The nanobody covered a surface of a Bacteroidota Fic family protein made of two parts: an extended N-terminal strand with exposed backbone, and a neighboring helical face rich in leucines and aromatic residues. All structures described here were computed, and every verdict on binding was a prediction drawn from a modeled interface, not a measurement.

Target sequence: MVQQELAEPTLYSRVLKIVDEKARSRKEISTALNQLSISGQLNVTINSLLDHGLIEWTIPDVPHSPKQQYRITRKGQGFLDLLK

Starting nanobody: QVQLVESGGGSVQAGGSLRLSCVASGDIGGVFNLGWFRQAPGKEREGVAALHLLLARAYYADSVKGRFTVSLDNAKNTVYLQMNSLKPEDTALYYCAASKDLDVFNIRPSDFAYWGQGTQVTVSA

In silico complex, binder last:
Amino acid sequence: MVQQELAEPTLYSRVLKIVDEKARSRKEISTALNQLSISGQLNVTINSLLDHGLIEWTIPDVPHSPKQQYRITRKGQGFLDLLK
Amino acid sequence: QVQLVESGGGSVQAGGSLRLSCVASGDIGGVFNLGWFRQAPGKEREGVAALHLLLARAYYADSVKGRFTVSLDNAKNTVYLQMNSLKPEDTALYYCAASKDLDVFNIRPSDFAYWGQGTQVTVSA
């Protein structure tokens, strides 16, 4: 079995790196991906990262806050270290 | 429920190329692994190539390295297998498979929970 890095990053890896730089809103993540609007794929990706504990809400008590942001967790940082 | 639909199989002479496609749909949240497996008549299913979507890393069987390339189109939820320099021993039913297990870093069939129906690849001498 042989391992190789992909020539192109995945949406998962791009989102994780964007959030690692600093806490970001969904809109900020979308903008960093050069998306004109928040895509359904981006929403699925963010929710998946959240559900698996790789990112977390900065305002956990108010899930739908218009000021909600996502920050990387210790578990997420661990996976980023595997990317490097 | 994750649905996987393969396409692009066919017949080709040795030395030829084929490109397989697999479209993932349904409840694809949390799919961290997408890959290609194959089964020749009378043989066990074996891993060919897979992607870990979080790590952006591909895993290849030794027998296909340098000849096959796995890639992803995020916008279409489609994984591809570009197969070059095909040999008669590459003849098999090729399956797309997926895993929602974040800790799968290999191409073992037992680690993948979702499977397509397969697409036939036949390579004649």

Residues were numbered sequentially along each chain, not by an antibody scheme. In the starting model, CDR2 and the framework after it paired with the target strand, while CDR1, the CDR2 leucines and part of CDR3 met the helices. Each variant was made from the best design so far, called the template, and all mutations were in the binder.

L54G removed a CDR2 side chain that lay against target Y12, L16, F79 and the target's own L54. In predicted binding, the template had a large advantage over the variant. No reliable placement was found for the mutated nanobody. Glycine probably left this hydrophobic patch uncovered and made the loop more flexible.

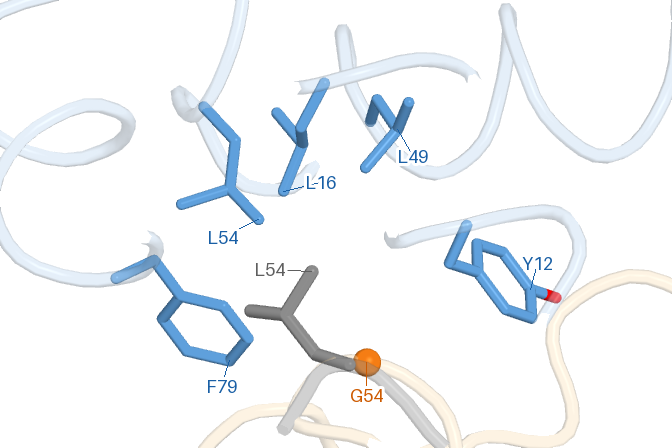
Binder L54G near target Y12, L16, L54 and F79, with the old side chain in gray, the new one in orange and target residues in blue. Only one of the repeated predictions is pictured each time, with dashes for its possible hydrogen bonds; only those that persist from model to model count as bonds in the text.

N106G trimmed a CDR3 residue that rested on target M1. Introducing it kept predicted affinity about the same, and the template was retained. Glycine hardly reached M1, and binder N74 lost its contacts with target T10 and L11, suggesting that these interactions contributed little on balance.

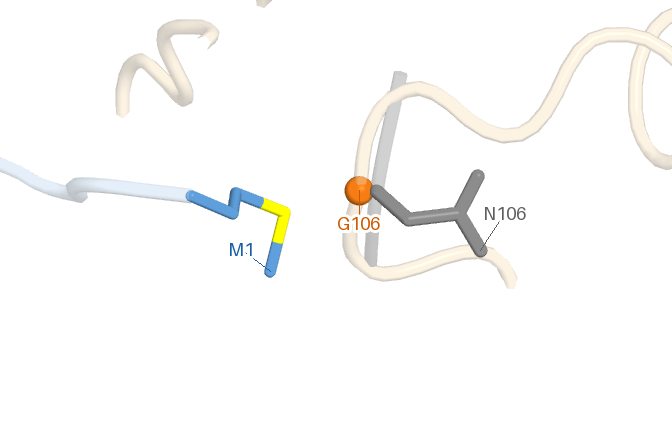
Binder N106G beside target M1.

L54F+A56W enlarged two CDR2 residues: the leucine on the patch around target Y12 and F79, and an alanine whose backbone hydrogen-bonded to that of target L6. The pair greatly weakened predicted binding. The variant had no dependable pose. Aromatic rings may have crowded the junction of strand and helices, though the effects of the two mutations could not be separated here.

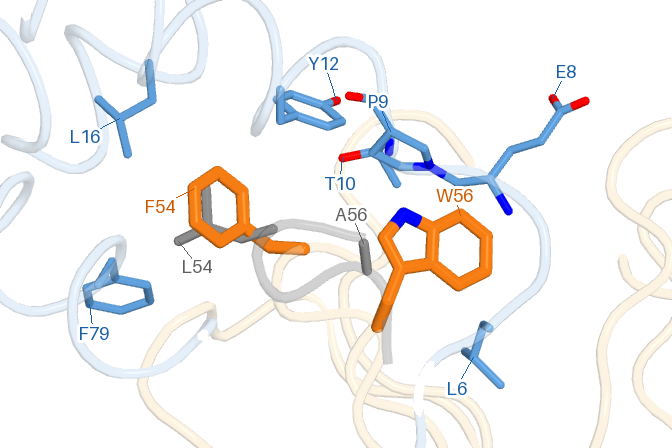
Binder L54F+A56W among target L6, T10, Y12, L16 and F79.

L53I+R57Y also altered CDR2. Binder L53 touched target Y12 and hydrogen-bonded to T10 through its backbone, while binder R57 lay on target Q3 and bonded to the backbone of L82. The mutations were predicted to weaken binding to the target severely. The model did not settle on a complex. Branching near the backbone at 53 might have distorted the loop, or tyrosine might have failed to replace arginine's long, charged hydrogen-bond donor.

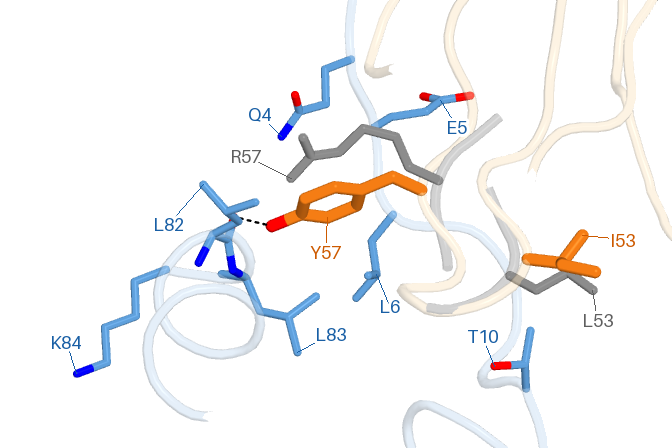
Binder L53I+R57Y with target Q4, E5, T10 and L82.

A56I+Y59T changed the alanine paired with target L6 and a CDR2 tyrosine that covered target M1 and Q3. Our calculations indicated that this strongly disfavored complex formation. No trustworthy pose emerged. Both new residues generally suit strands, but isoleucine may have been too bulky here, or threonine too short to replace the ring.

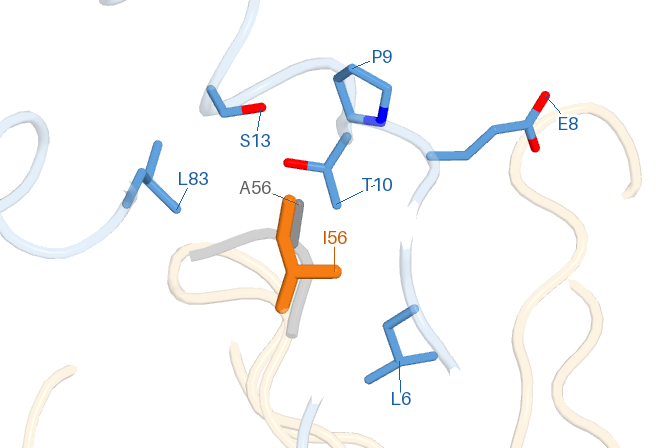
Binder A56I near target L6, P9, T10 and S13.

G29V+F105K replaced a CDR1 glycine that grazed target V44 and S48 and a CDR3 phenylalanine that only brushed target M1 and F79. Once both were in the sequence, expected affinity was higher, and this variant became the template. V29 sat against target N47 and S48, while K105 stayed at the margin. Binder I28, F32 and K100 gained contacts with target V44, S48 and H52, respectively, although some packing elsewhere was lost. Valine plausibly seated CDR1 against the helix, but neither mutation was tested alone.

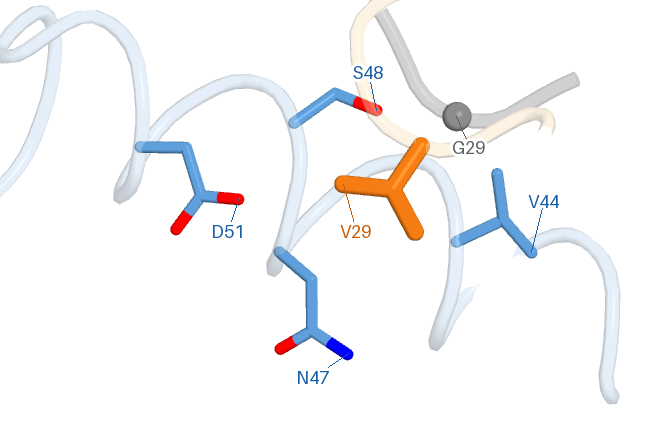
Binder G29V beside target V44, N47, S48 and D51.

L102S put a small polar residue in place of a CDR3 leucine that contacted target H52, L54 and F79. Introducing it lowered predicted affinity. Serine still touched H52 and F79 and formed a hydrogen bond to H52, but no longer reached target L54. In this template, the new bond apparently did not repay the lost hydrophobic packing.

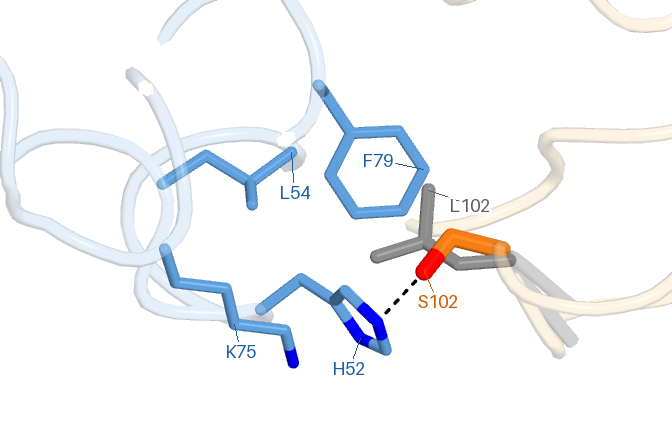
Binder L102S with target H52, L54, K75 and F79.

G30H+Y59L changed a CDR1 glycine whose backbone bonded to target S48, along with the tyrosine over target M1 and Q3. The pair sharply weakened modeled binding. The nanobody could not be placed with confidence. Histidine may have disturbed a turn suited to glycine, or leucine may have been a poor substitute for the flat ring at 59.

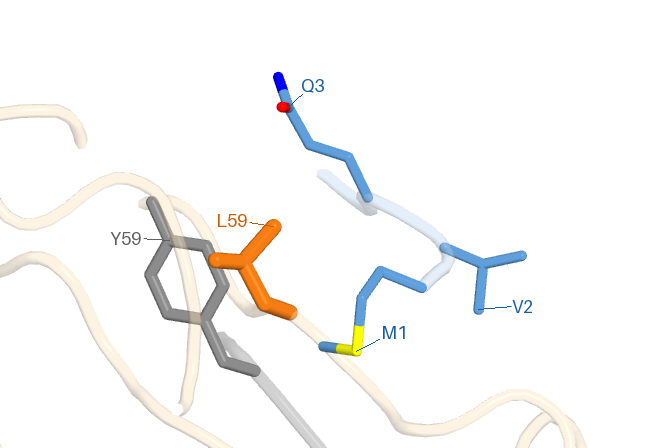
Binder Y59L alongside target M1, V2 and Q3.

A56G+N106G removed the methyl group from the residue paired with target L6 and the side chain resting on target M1. Together they strengthened predicted binding to the target, and both were carried forward. G56 kept the backbone bond, while its neighbor R57 gained packing against target Q3 and a salt bridge to E5. Because N106G had been neutral alone, A56G was the likelier contributor, perhaps by letting the strands fit more closely, but that earlier test used a different template.

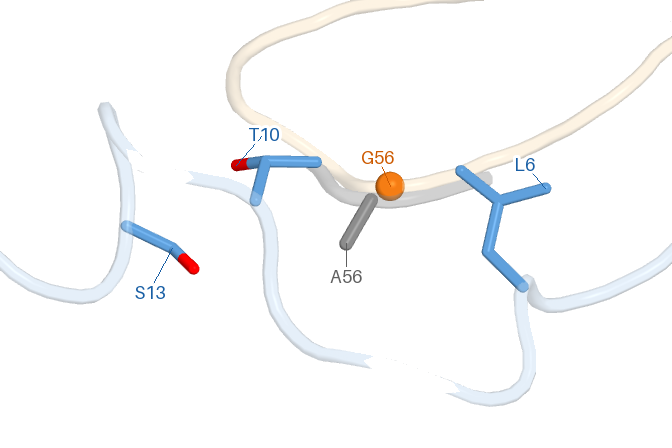
Binder A56G near target L6, T10 and S13.

L102S was then made in this new template, where the leucine still contacted target H52, L54 and F79. Our calculations indicated that it favored complex formation, and the variant became the template. Serine retained only the F79 contact, but binder F32 now reached target L49, and binder L54 gained packing on target L16 and a backbone hydrogen bond to T10. The same mutation had thus given opposite results. With glycines at 56 and 106, a smaller residue at 102 may have allowed the other loops to settle against the helices.

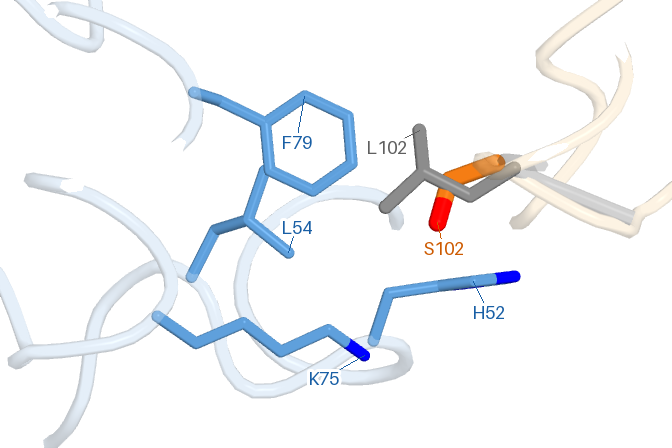
Binder L102S beside target H52, L54, K75 and F79.

F32Y+S102I added a hydroxyl to the CDR1 ring lying among target Y12, S48, L49 and H52, and enlarged the serine next to target F79. With these in the sequence, predicted affinity was lower. Y32 bonded to the backbone of target S48 but lost L49, and I102 reached target H52, L54 and F79. Binder L54 lost its bond to target T10. Either mutation could have gained local contacts at the expense of the wider fit.

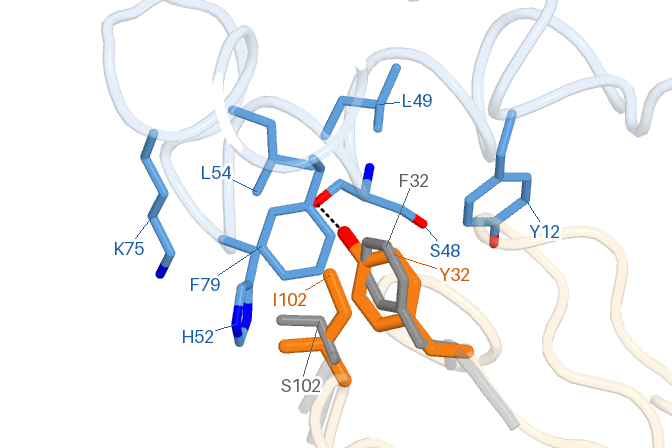
Binder F32Y+S102I among target Y12, S48, L49, H52 and F79.

G56W placed the largest side chain on the glycine paired with target L6. It greatly weakened computed binding. No convincing complex was obtained. As a single mutation, it supported the inference that there was little room for a side chain at this end of the paired strand.

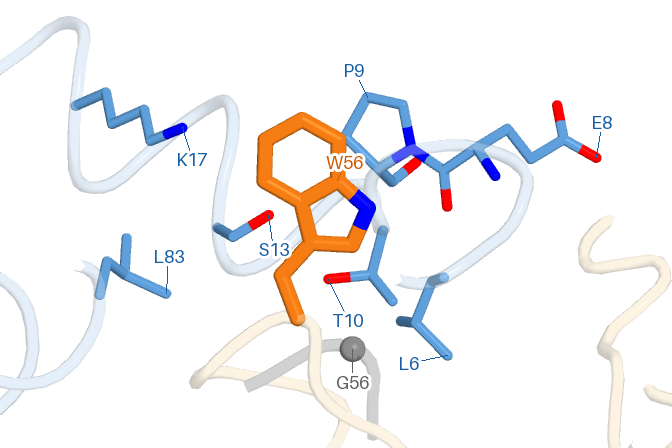
Binder G56W with target L6, P9, T10, S13 and L83.

S102F replaced the serine touching target F79 with an aromatic residue. This was predicted to weaken binding to the target by a wide margin. The ring contacted target H52 and F79, but binder F32 lost target L49, and binder L54 lost target T10 and L16. These were the very contacts that had arrived with serine, suggesting that bulk at 102 propped the neighboring loops away in this template.

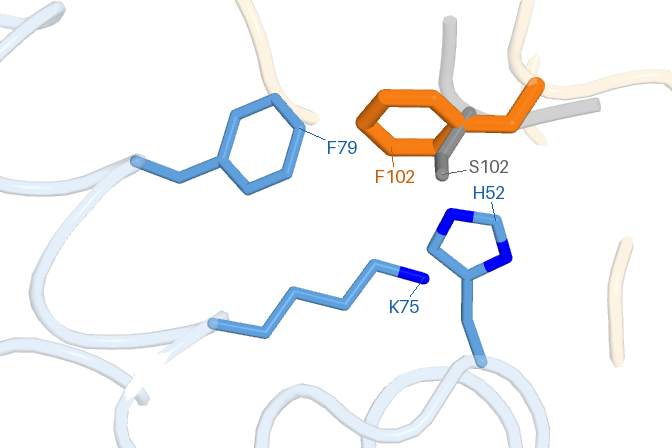
Binder S102F near target H52, K75 and F79.

V31M+A58S changed two residues that bonded through their backbones, V31 in CDR1 to target Y12 and A58 in CDR2 to target Q4. The predicted advantage lay heavily with the template. S58 preserved the strand pairing, whereas M31 lost its bond and only skimmed Y12. Binder F32 again lost target L49, and binder L54 lost T10 and L16. Losing valine's branched shape may have shifted CDR1, though a cost from serine could not be excluded.

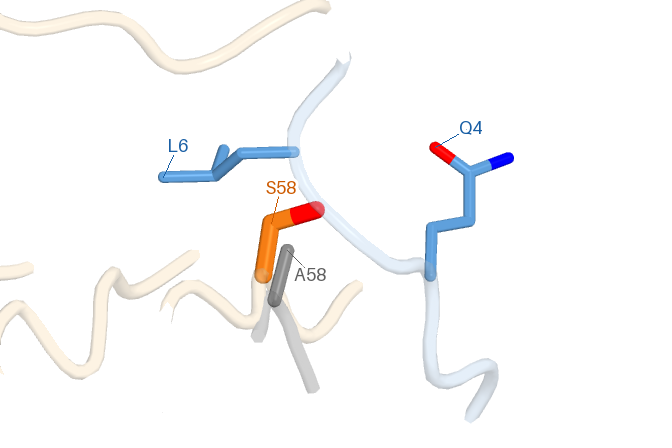
Binder A58S alongside target Q4 and L6.

I107L exchanged a CDR3 residue resting on target M1 for its isomer. Introducing it lowered predicted affinity steeply. Leucine still touched M1, so the local contact did not explain the result. Farther away, binder F32, L54 and L55 lost contacts with target L49, T10 and L83, respectively, hinting that side-chain shape at 107 influenced how the whole nanobody sat.

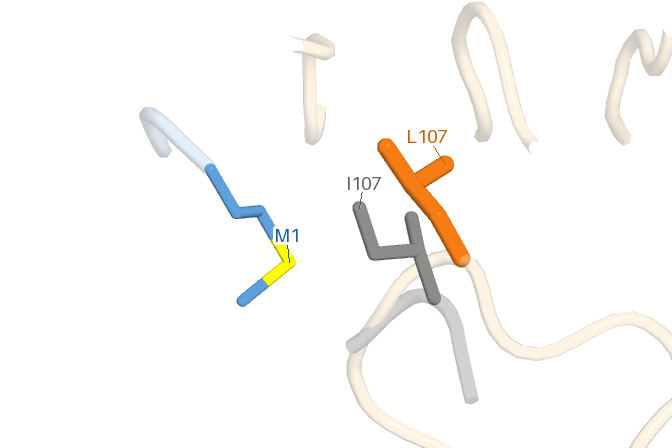
Binder I107L beside target M1.

L54Q+A58H changed the leucine lying on target Y12, L16 and F79, whose backbone also bonded to T10, and the alanine paired with target Q4. The combination drastically weakened predicted binding. Its pose was too uncertain for contacts to be assigned. A polar amide would be expected to suit the hydrophobic patch poorly, and histidine may also have crowded the paired strands.

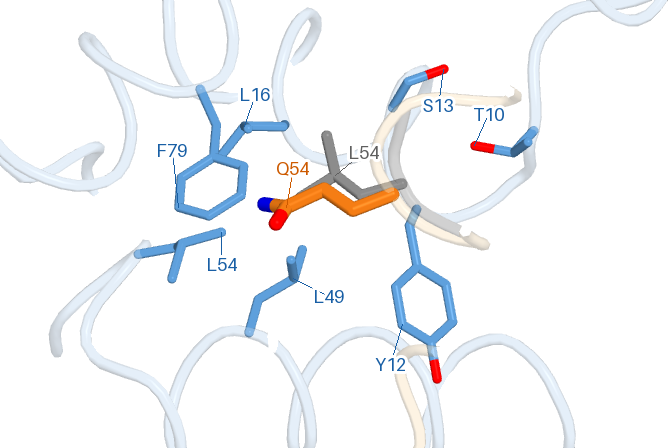
Binder L54Q, laid onto the template's pose, near target T10, Y12, L16 and F79.

V31I added a carbon to the CDR1 valine whose backbone bonded to target Y12. Our calculations indicated that it was roughly neutral toward complex formation, so valine stayed. Isoleucine preserved the bond, and no other contacts changed. This fitted a role for a beta-branched residue in supporting the loop, with the backbone making the contact.

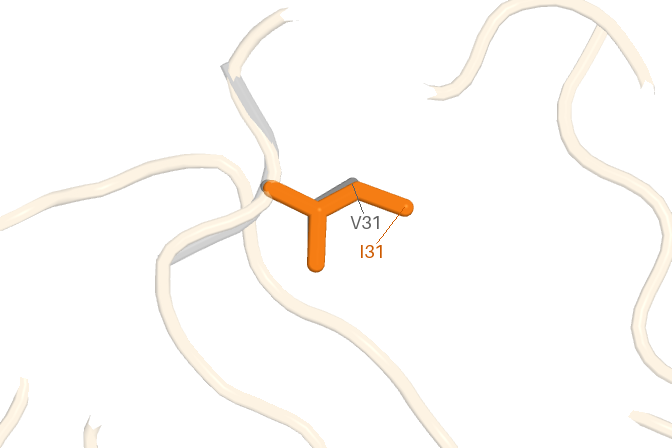
Binder V31I, with no target residue close enough to be drawn.

G56S added a small polar side chain to the glycine paired with target L6. Once it was in the sequence, expected affinity was much lower. Serine kept the pairing and added hydrogen bonds to target T10 and S13, yet binder L54 lost target T10 and L16, and binder F32 lost target L49. Even this small group seemed to disturb the fit, and its new bonds may not have offset the cost of taking a hydroxyl out of water.

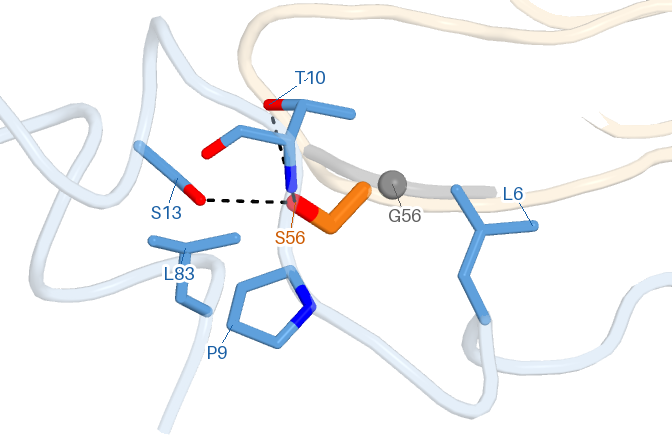
Binder G56S among target L6, P9, T10 and S13.

The best design overall was G29V+A56G+L102S+F105K+N106G. It had a confidently modeled interface and was predicted to bind far better than the starting nanobody.

Final sequence: QVQLVESGGGSVQAGGSLRLSCVASGDIVGVFNLGWFRQAPGKEREGVAALHLLLGRAYYADSVKGRFTVSLDNAKNTVYLQMNSLKPEDTALYYCAASKDSDVKGIRPSDFAYWGQGTQVTVSA

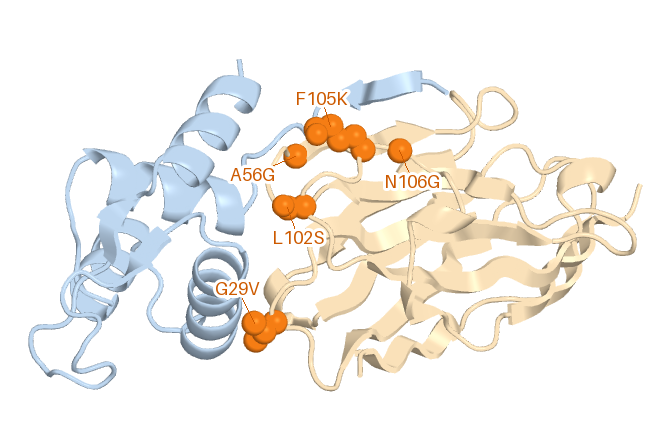
The whole final complex, with the target in pale blue, the binder in pale orange and side chains that differ from the start as orange spheres.

Taken together, the predictions favored a binder that paired its backbone at 56, 58 and 60 with target L6, Q4 and V2. Glycine was preferred at 56, where both serine and tryptophan were very costly. Along that strand, the best design kept alanine at 58, arginine at 57 for the salt bridge to target E5, and tyrosine at 59 over target M1 and Q3, although these positions were changed only in pairs with others. Binder 107, also against target M1, favored isoleucine over leucine.

On the helical face, the predictions favored leucine at binder 54 against target Y12, L16 and F79, flanked by binder L53 on target Y12 and binder L55 on target L82 and L83. The preferred CDR1 had valine at 29 against target N47, glycine at 30, valine or isoleucine at 31, and phenylalanine at 32 between target Y12, L49 and H52. Serine was preferred at 102, but only after 56 and 106 had become glycine. The models argued against stripping the side chain from 54, adding bulk at 56 or, in the final background, at 102, and accepting a new local hydrogen bond at the price of hydrophobic packing by binder F32 and L54.